The target is a DUF6916 domain-containing protein from an Actinomycetes bacterium.

Target sequence: MLETFTADTFRPLLEERFELVVDEETRFEVELTEVTESGTPGAERRSQFALVFSGPTDPILPQRIYGLEHPQLGSFYLFLVPIAAGRYEAVFT

Starting nanobody (both chains are numbered sequentially, without an antibody scheme): QVQLVESGGGLVQSGDSLRLSCTASGRTSSILLMGWYRQAPGKRRELVADIVGGDTTNYADSVKGRFTISRDNTKDTVYLQMNSLKPEDTAVYYCNAYDGGVLHLYWGKGTQVTVSS

Predicted starting complex, target first:
Amino acid sequence: MLETFTADTFRPLLEERFELVVDEETRFEVELTEVTESGTPGAERRSQFALVFSGPTDPILPQRIYGLEHPQLGSFYLFLVPIAAGRYEAVFT
Amino acid sequence: QVQLVESGGGLVQSGDSLRLSCTASGRTSSILLMGWYRQAPGKRRELVADIVGGDTTNYADSVKGRFTISRDNTKDTVYLQMNSLKPEDTAVYYCNAYDGGVLHLYWGKGTQVTVSS
């Protein structure tokens, strides 16, 4: 199923853990710590928003598309950018 | 929702060049990133290069300096210029595209590149 993701998709999942999949042998647990939206809720088009996850601090995971898994959302993909040690951001525009 | 079609593969000799192209069609307005992966027999599929937007590129160490990725912003087409090819570059090359709106990764069917010594 291909549906549009919005800030409201993720806001109920703040502080929940997601599985981040690096490859067949390597997975990390990450936690959704921030959902930040720049538009007005209820607008006709999706507002820009960002997600921040806490995750590995040493080594820092490189900027890359990663698979993520969550019981409520299933499997999906995010382009994550390390913005600080242990902080990984996805921006939706 | 998005279809990817690769072209440009073939059989070449060591030291030759090839240029791959991949065109996306369908609902392409949310595609953030396009790229190339390759898979040799008995090996895992590995990233070769990708491009975010029109100009931010990333390369695997094994191809850096020899391969160049570029993207035509007036068309949903990405190119991979492969210079100084080696037998180790022999693989099926797959185009991919990441749709940041629906969080989905699309793959092409692949194009064979064979480099003879």
């Amino acid at each position: 199923m291909l549906e549009t993701f919005t800030a409201d998709t993720f806001r109920p999942l703040l502080e929940e853990r997601f599985e981040l999949v690096v490859d067949e042998e390597t997975r990390f647990e990450v936690e959704l710590t921030e959902v930040t939206e720049s538009g007005t809720p209820g607008a006709e088009r999706r507002s820009q928003f960002a997600l921040v996850f806490s995750g590995p601090t040493d080594p820092i995971l490189p900027q890359r598309i990663y698979g993520l898994e969550h019981p409520q959302l299933g499997s999906f993909y995010l382009f994550l950018v390390p913005i600080a040690a242990g902080r990984y951001e996805a921006v939706f525009t | 929702q998005v279809q990817l079609v690769e072209s440009g593969g073939g059989l070449v000799q060591s030291g030759d060049s090839l240029r791959l192209s991949c065109t996306a069609s369908g609902r392409t307005s949310s595609i953030l990133l396009m790229g190339w992966y390759r898979q040799a027999p008995g090996k895992r599929r590995e990233l070769v290069a990708d491009i975010v937007g029109g100009d931010t590129t990333n390369y695997a160490d094994s191809v850096k300096g020899r391969f160049t990725i570029s993207r035509d912003n007036t068309k949903d087409t990405v190119y991979l210029q492969m210079n100084s090819l080696k037998p180790e570059d022999t693989a099926v090359y797959y185009c991919n595209a990441y749709d940041g709106g629906v969080l989905h990764l699309y793959w092409g069917k692949g194009t064979q590149v064979t480099v003879s010594s």

All structures here are computer models, and every effect on binding is predicted from them rather than measured.

## Step 1: G101Y

G101Y, in the binder's CDR3, is predicted to stabilize the complex. Glycine offers only a backbone hydrogen bond to target F5. Tyrosine keeps that bond and lays its ring against target T4 and R46, probably using surface that glycine leaves bare. Nearby, binder G100 gains a backbone hydrogen bond to target R46 and binder L103 reaches target F10, although binder L32 leaves target F79. This design becomes the parent, the basis for further mutation.

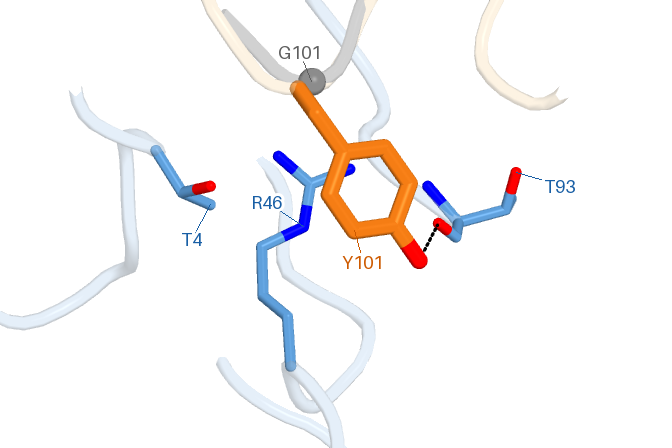
G101Y beside target T4, R46 and T93, with the old side chain in gray, the new one in orange and target residues in blue. Only one of the repeated predictions is pictured each time, with dashes for its possible hydrogen bonds; the discussion ignores those that don't recur across predictions.

## Step 2: L33I

The CDR1 mutation L33I comes out far behind in the prediction. Leucine rests against target I65 and F79, whereas the isoleucine variant cannot be placed reliably on the target. The two side chains are equally large and similarly hydrophobic, which suggests that shape matters here. L33 stays.

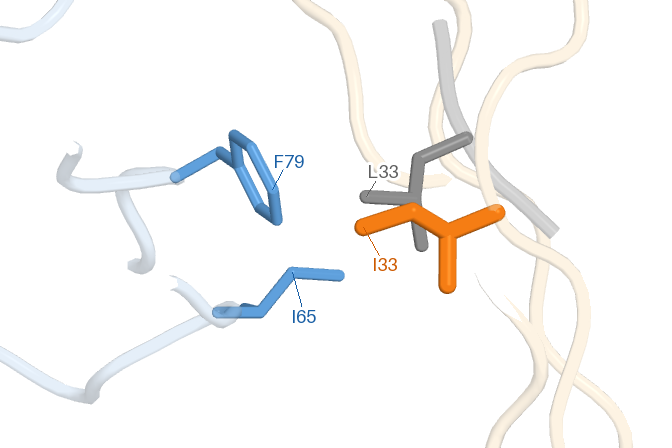
L33I with target I65 and F79.

## Step 3: Y101L

With Y101L, predicted affinity decreases. Leucine preserves the backbone bond to target F5 and the contact with T4, but no longer reaches R46. Two gains from step 1 also vanish: the bond from binder G100 to target R46 and the contact of binder L103 with target F10. A flat ring seems to suit the arginine better than a shorter aliphatic group, and the parent keeps Y101.

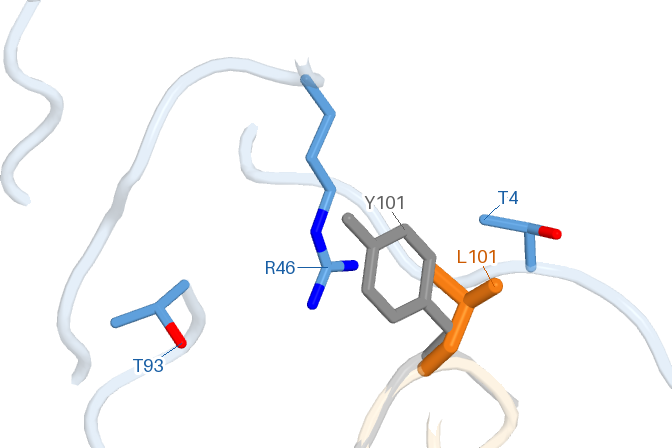
Y101L near target T4, R46 and T93.

## Step 4: N58Y

N58Y, in CDR2, is far inferior by the score. The asparagine only grazes target Q63, and with tyrosine the model finds no dependable binding arrangement. So faint a contact does not explain the result, but it shows that enlarging a peripheral residue can be costly. The mutation is dropped.

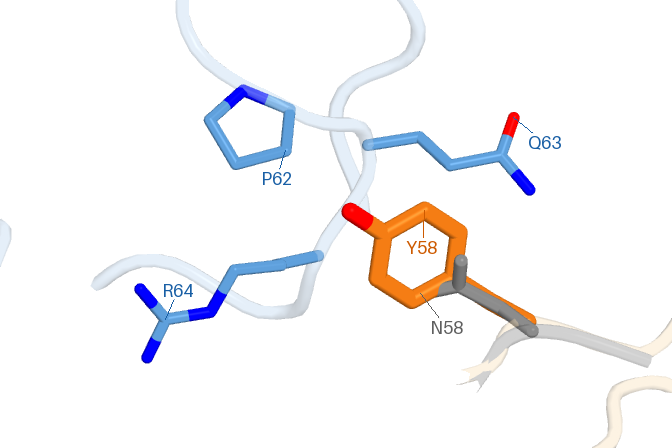
N58Y alongside target P62, Q63 and R64.

## Step 5: L103F

L103F, in CDR3, is predicted to destabilize the complex severely. Leucine nestles among target F5, F10, F76, L78 and F92 while its backbone hydrogen-bonds to that of Y77. With phenylalanine, the binder's position becomes uncertain. An aromatic ring might seem a natural partner for so many phenylalanines, but the space between them probably fits leucine better. L103 is retained.

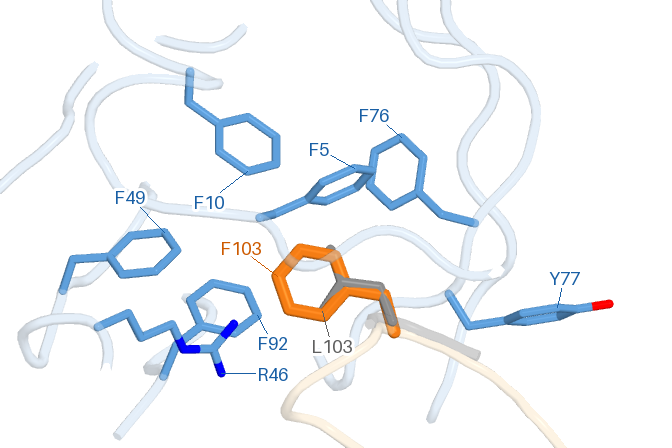
L103F among target F5, F10, F76, Y77 and F92.

## Step 6: G100Q

Predicted affinity increases with G100Q in CDR3. The backbone hydrogen bond to target R46 survives, and the new side chain adds one to the backbone of T93, the target's last residue. Glutamine's amide sits on a flexible arm, and the likely benefit is an extra polar link made without sacrificing existing contacts. The new parent carries G101Y and G100Q.

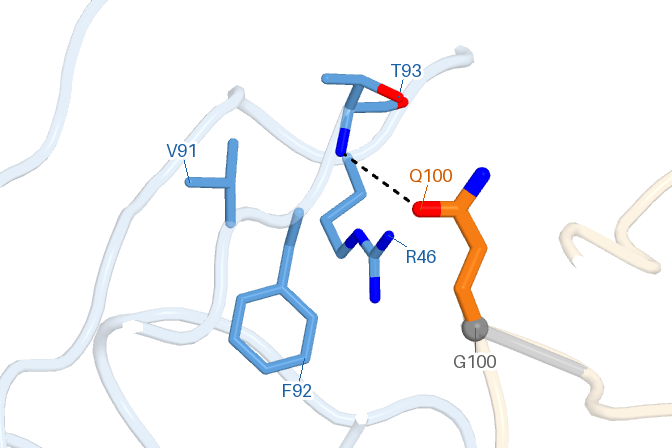
G100Q with target R46, V91, F92 and T93.

## Step 7: L105Y

L105Y, also in CDR3, falls far behind the parent in the prediction. Both side chains lie against target I65 and Y77, so the losses appear elsewhere. Binder L33 parts from target F79, binder Y98 from target L78, and binder framework residue R44 loses a salt bridge with target D23. The larger ring may nudge the whole binder out of position. Leucine remains.

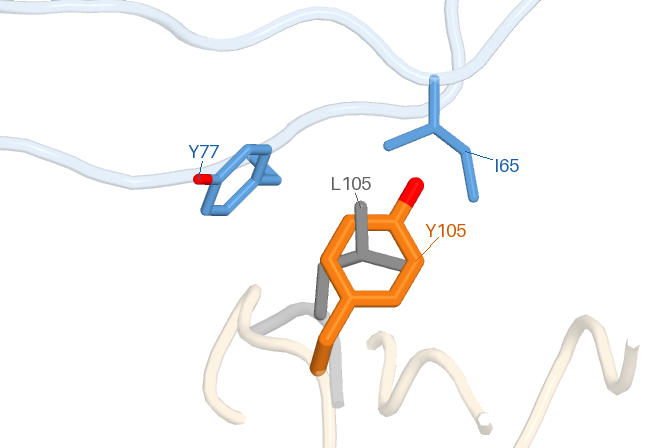
L105Y against target I65 and Y77.

## Step 8: V102G

The CDR3 mutation V102G sharply decreases predicted affinity. Valine covers target L2 and E3, while glycine merely brushes E3 and F5. Binder Q100 also loses its backbone bond to target R46, and binder H104 its contact with target L2. Removing the side chain probably both gives up packing and loosens the loop, so V102 is kept.

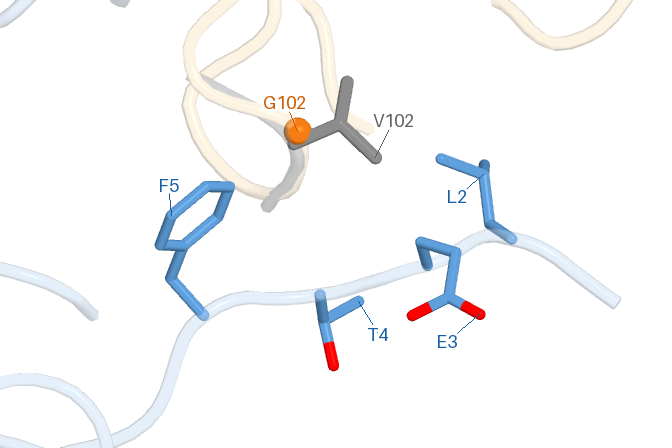
V102G beside target L2, E3, T4 and F5.

## Step 9: L33M

By the score, L33M is far inferior to the parent. Where leucine meets target I65 and F79, methionine offers a longer, unbranched chain, and no trustworthy model of the complex emerges. As with isoleucine, hydrophobic character alone appears insufficient. The parent is unchanged.

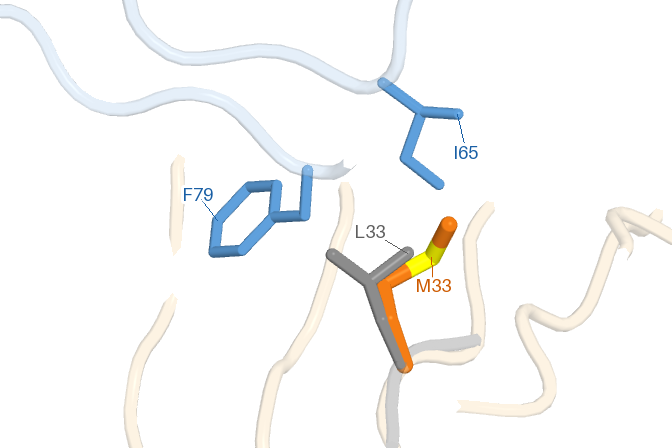
L33M, superimposed on the parent's pose, with target I65 and F79.

## Step 10: L33G

L33G is predicted to destabilize the complex greatly. Glycine makes no lasting contact in place of leucine's with target I65 and F79, and binder Y98 loses F79 as well. A new hydrogen bond from binder N58 to the backbone of target Q63 does not compensate. Leucine stays, apparently supplying a fit that none of its replacements reproduces.

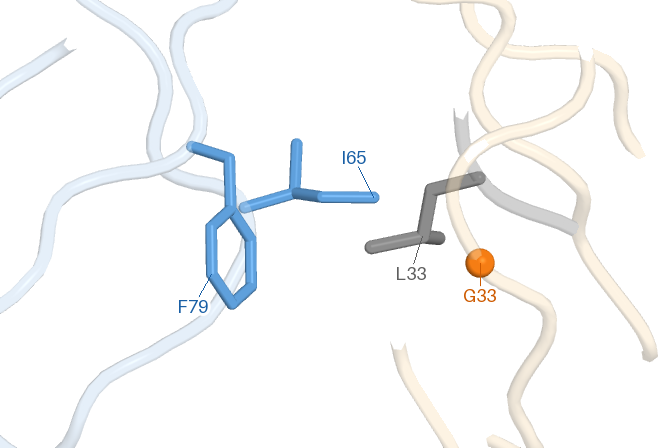
L33G near target I65 and F79.

## Step 11: L103I

L103I comes out far behind in the prediction. Leucine's seat among target F5, F10, F76, L78 and F92 gives way to a complex too uncertain to interpret. Isoleucine adds no volume but branches closer to the backbone, so this cluster seems sensitive to shape as well as size. The mutation is discarded.

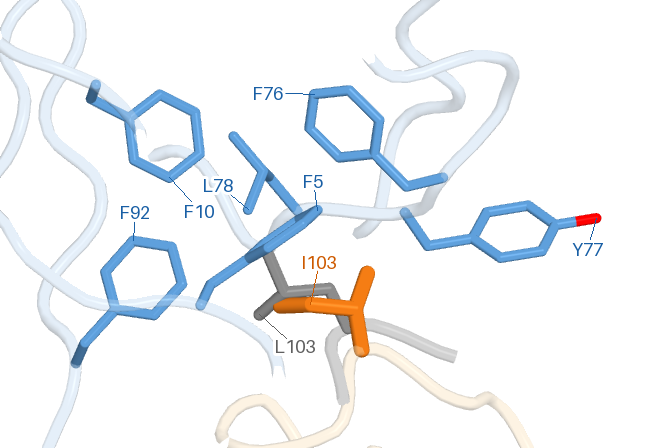
L103I among target F5, F10, F76, Y77, L78 and F92.

## Step 12: Y106W

Y106W, at the end of CDR3, leaves predicted affinity essentially unchanged. Tyrosine scarcely reaches target L2, while the larger tryptophan makes real contact with it. Extra packing at this edge of the interface seems to be worth little, and the parent keeps Y106.

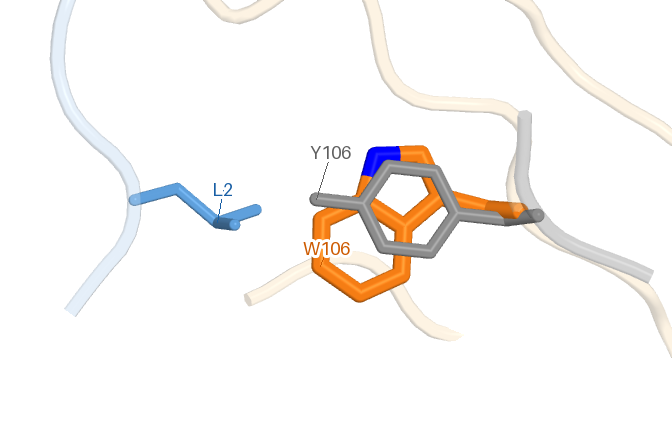
Y106W next to target L2.

## Step 13: Y98S

Predicted affinity decreases steeply with Y98S in CDR3. Tyrosine spans target I65, Y77, L78 and F79 and hydrogen-bonds to the backbone of Y77. The serine variant has no reliable placement. Serine has a hydroxyl too, but presumably is too short to deliver it to the same spot or cover the hydrophobic surface. The mutation is not kept.

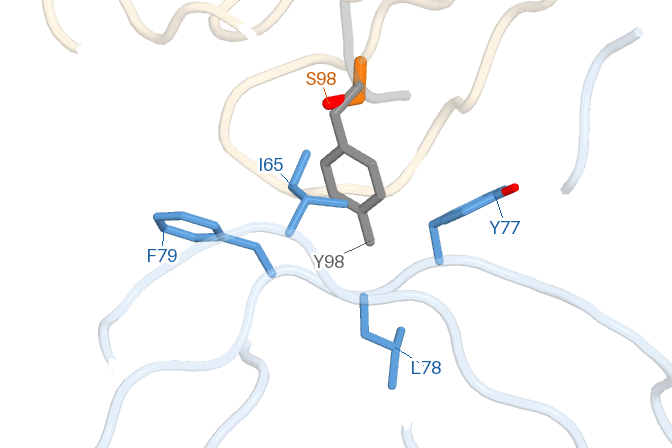
Y98S with target I65, Y77, L78 and F79.

## Step 14: Y101W

Y101W is inferior to the parent by the score. Tryptophan maintains the contacts with target T4 and R46 and the backbone bond to F5, and it additionally touches T93. However, binder Q100 loses its hydrogen bond to the T93 backbone. The bigger ring may compete with its neighbor for that residue. Tyrosine stays, seemingly large enough to reach target R46 without intruding.

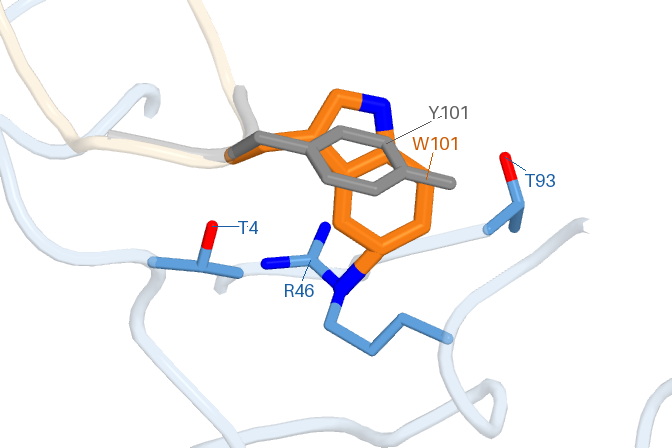
Y101W beside target T4, R46 and T93.

## Step 15: Y98M

The prediction puts Y98M far behind. Methionine still touches target I65 and L78, but gives up the packing with Y77 and F79 and the hydrogen bond to the Y77 backbone. Together with the serine result, this suggests that the site needs a broad ring bearing a hydrogen-bond donor. Y98 remains in the parent.

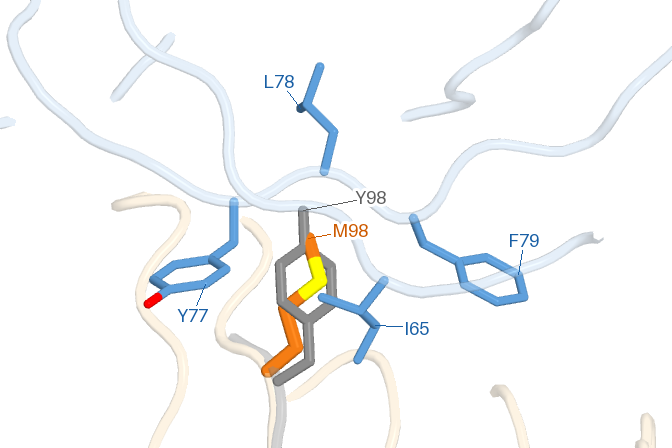
Y98M against target I65, Y77, L78 and F79.

## Step 16: L103Y

L103Y is predicted to destabilize the complex substantially. Tyrosine keeps the backbone bond to target Y77, still touches F5 and F92, and adds a hydrogen bond to the F5 backbone, but loses F10, F76 and L78. Binder Q100 forfeits its bonds to target R46 and T93, and binder Y98 its contact with target F79, while binder R44 gains a hydrogen bond to target T26. The long, polar-tipped ring apparently sits poorly in the hydrophobic cluster and disturbs the loop. L103 stays.

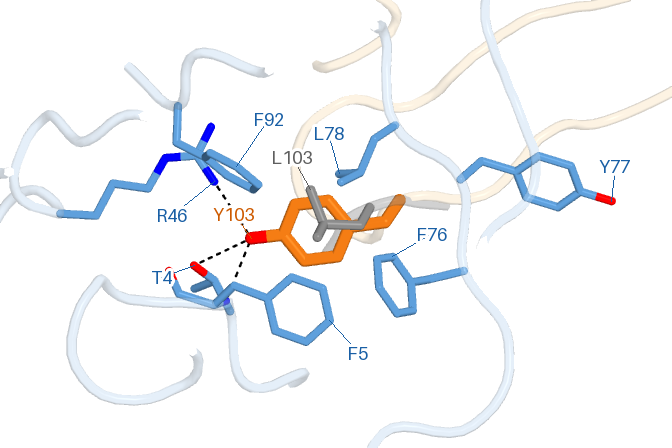
L103Y with target F5, R46, F76, Y77, L78 and F92.

## Step 17: L103F

Tried again on the parent that now includes G100Q, L103F is still far inferior by the score. This time the model places the binder, and phenylalanine reproduces leucine's contacts with target F5, F10, F76, L78 and F92, along with the backbone bond to Y77. These contacts do not explain the drop, though a strained fit could: touching the same partners need not mean fitting them equally well. Leucine is again retained.

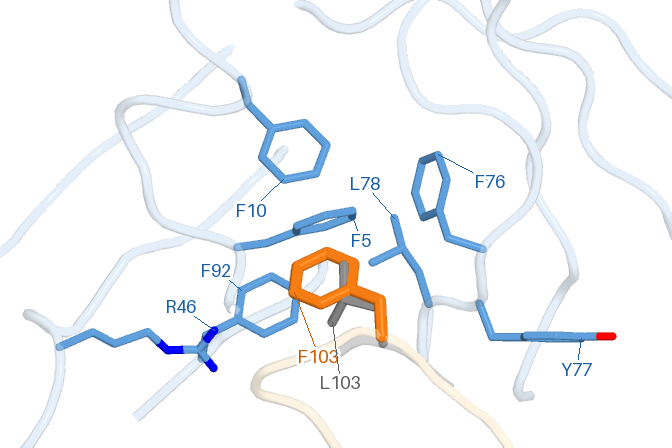
L103F amid target F5, F10, F76, L78 and F92.

## Step 18: Y106R

Y106R causes a large decrease in predicted affinity. Arginine, like tyrosine, only skims target L2, although binder Y98 loses its contact with target F79. The local contacts offer no clear cause. Since tryptophan is tolerated, an uncharged aromatic residue here may help support the loop. The parent keeps Y106.

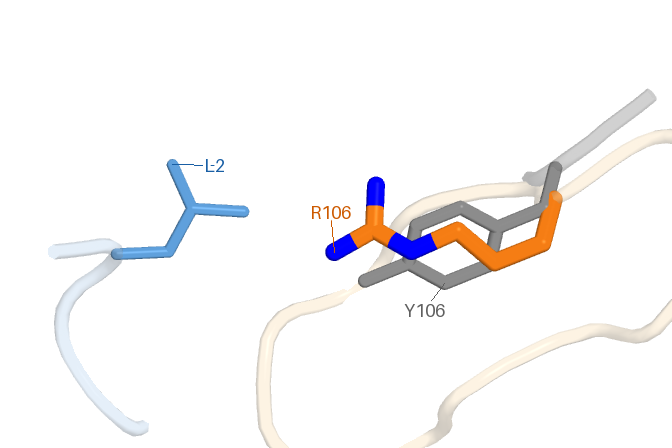
Y106R near target L2.

## Step 19: Y98W

Y98W comes out ahead in the prediction. Tryptophan preserves the contacts with target I65, Y77, L78 and F79 and the hydrogen bond to the Y77 backbone, and it extends to F92. Binder Q100 also gains another hydrogen bond to target R46 and packs against T93. The indole probably succeeds because it combines a broad ring with a donor, as serine and methionine do not, while covering more surface than tyrosine. The mutation is carried forward.

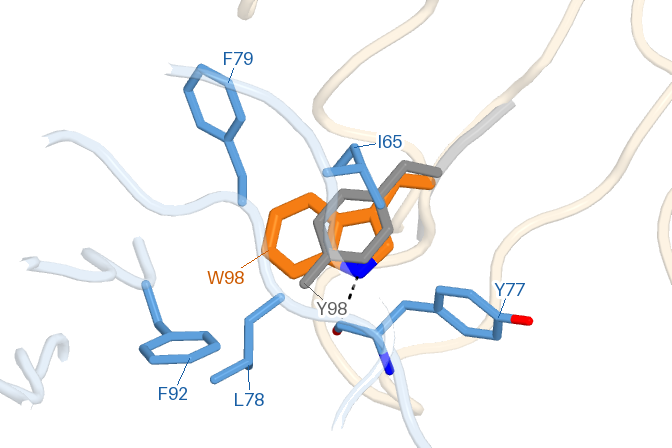
Y98W with target I65, Y77, L78, F79 and F92.

## What the predictions favor

The best design combines Y98W, G100Q and G101Y. It is far superior to the starting nanobody by the score, and its interface is modelled with confidence.

Final sequence: QVQLVESGGGLVQSGDSLRLSCTASGRTSSILLMGWYRQAPGKRRELVADIVGGDTTNYADSVKGRFTISRDNTKDTVYLQMNSLKPEDTAVYYCNAWDQYVLHLYWGKGTQVTVSS

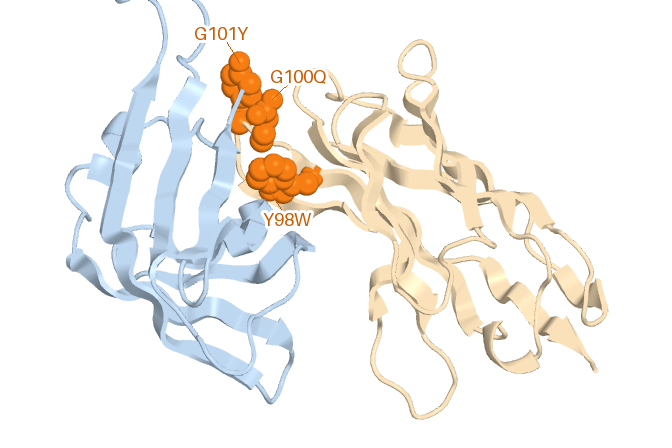
The final complex, with the target in pale blue, the binder in pale orange and the side chains that differ from the start as orange spheres.

CDR3 carries most of the modelled interface. The predictions favor leucine at binder position 103, filling the cluster of target F5, F10, F76, L78 and F92, and a large aromatic donor at 98, tryptophan above tyrosine, across target I65, Y77, L78, F79 and F92. Both positions hydrogen-bond to the backbone of target Y77. Binder L33 and L105 flank this core, each touching target I65. Binder V52 on target F79 and the salt bridges from binder R44 to target D23 and E25 also contribute contacts, though neither position is tested.

Toward the target's two termini and R46, the predictions favor side chains in place of the starting glycines: glutamine at binder 100 for hydrogen bonds to target R46 and T93, and tyrosine at 101 for packing against target T4 and R46. Valine at binder 102 covers target L2, and either tyrosine or tryptophan serves at 106.

The predictions argue against replacing binder L33 or L103, even with similar hydrophobic residues, and against removing the ring at 98 or the side chain at 102. They also disfavor tyrosine at 58 or 105, arginine at 106, and leucine or tryptophan at 101. On this target, added bulk is predicted to help where it makes new contacts while leaving the existing core packing and hydrogen bonds intact, and even then a gain is not assured.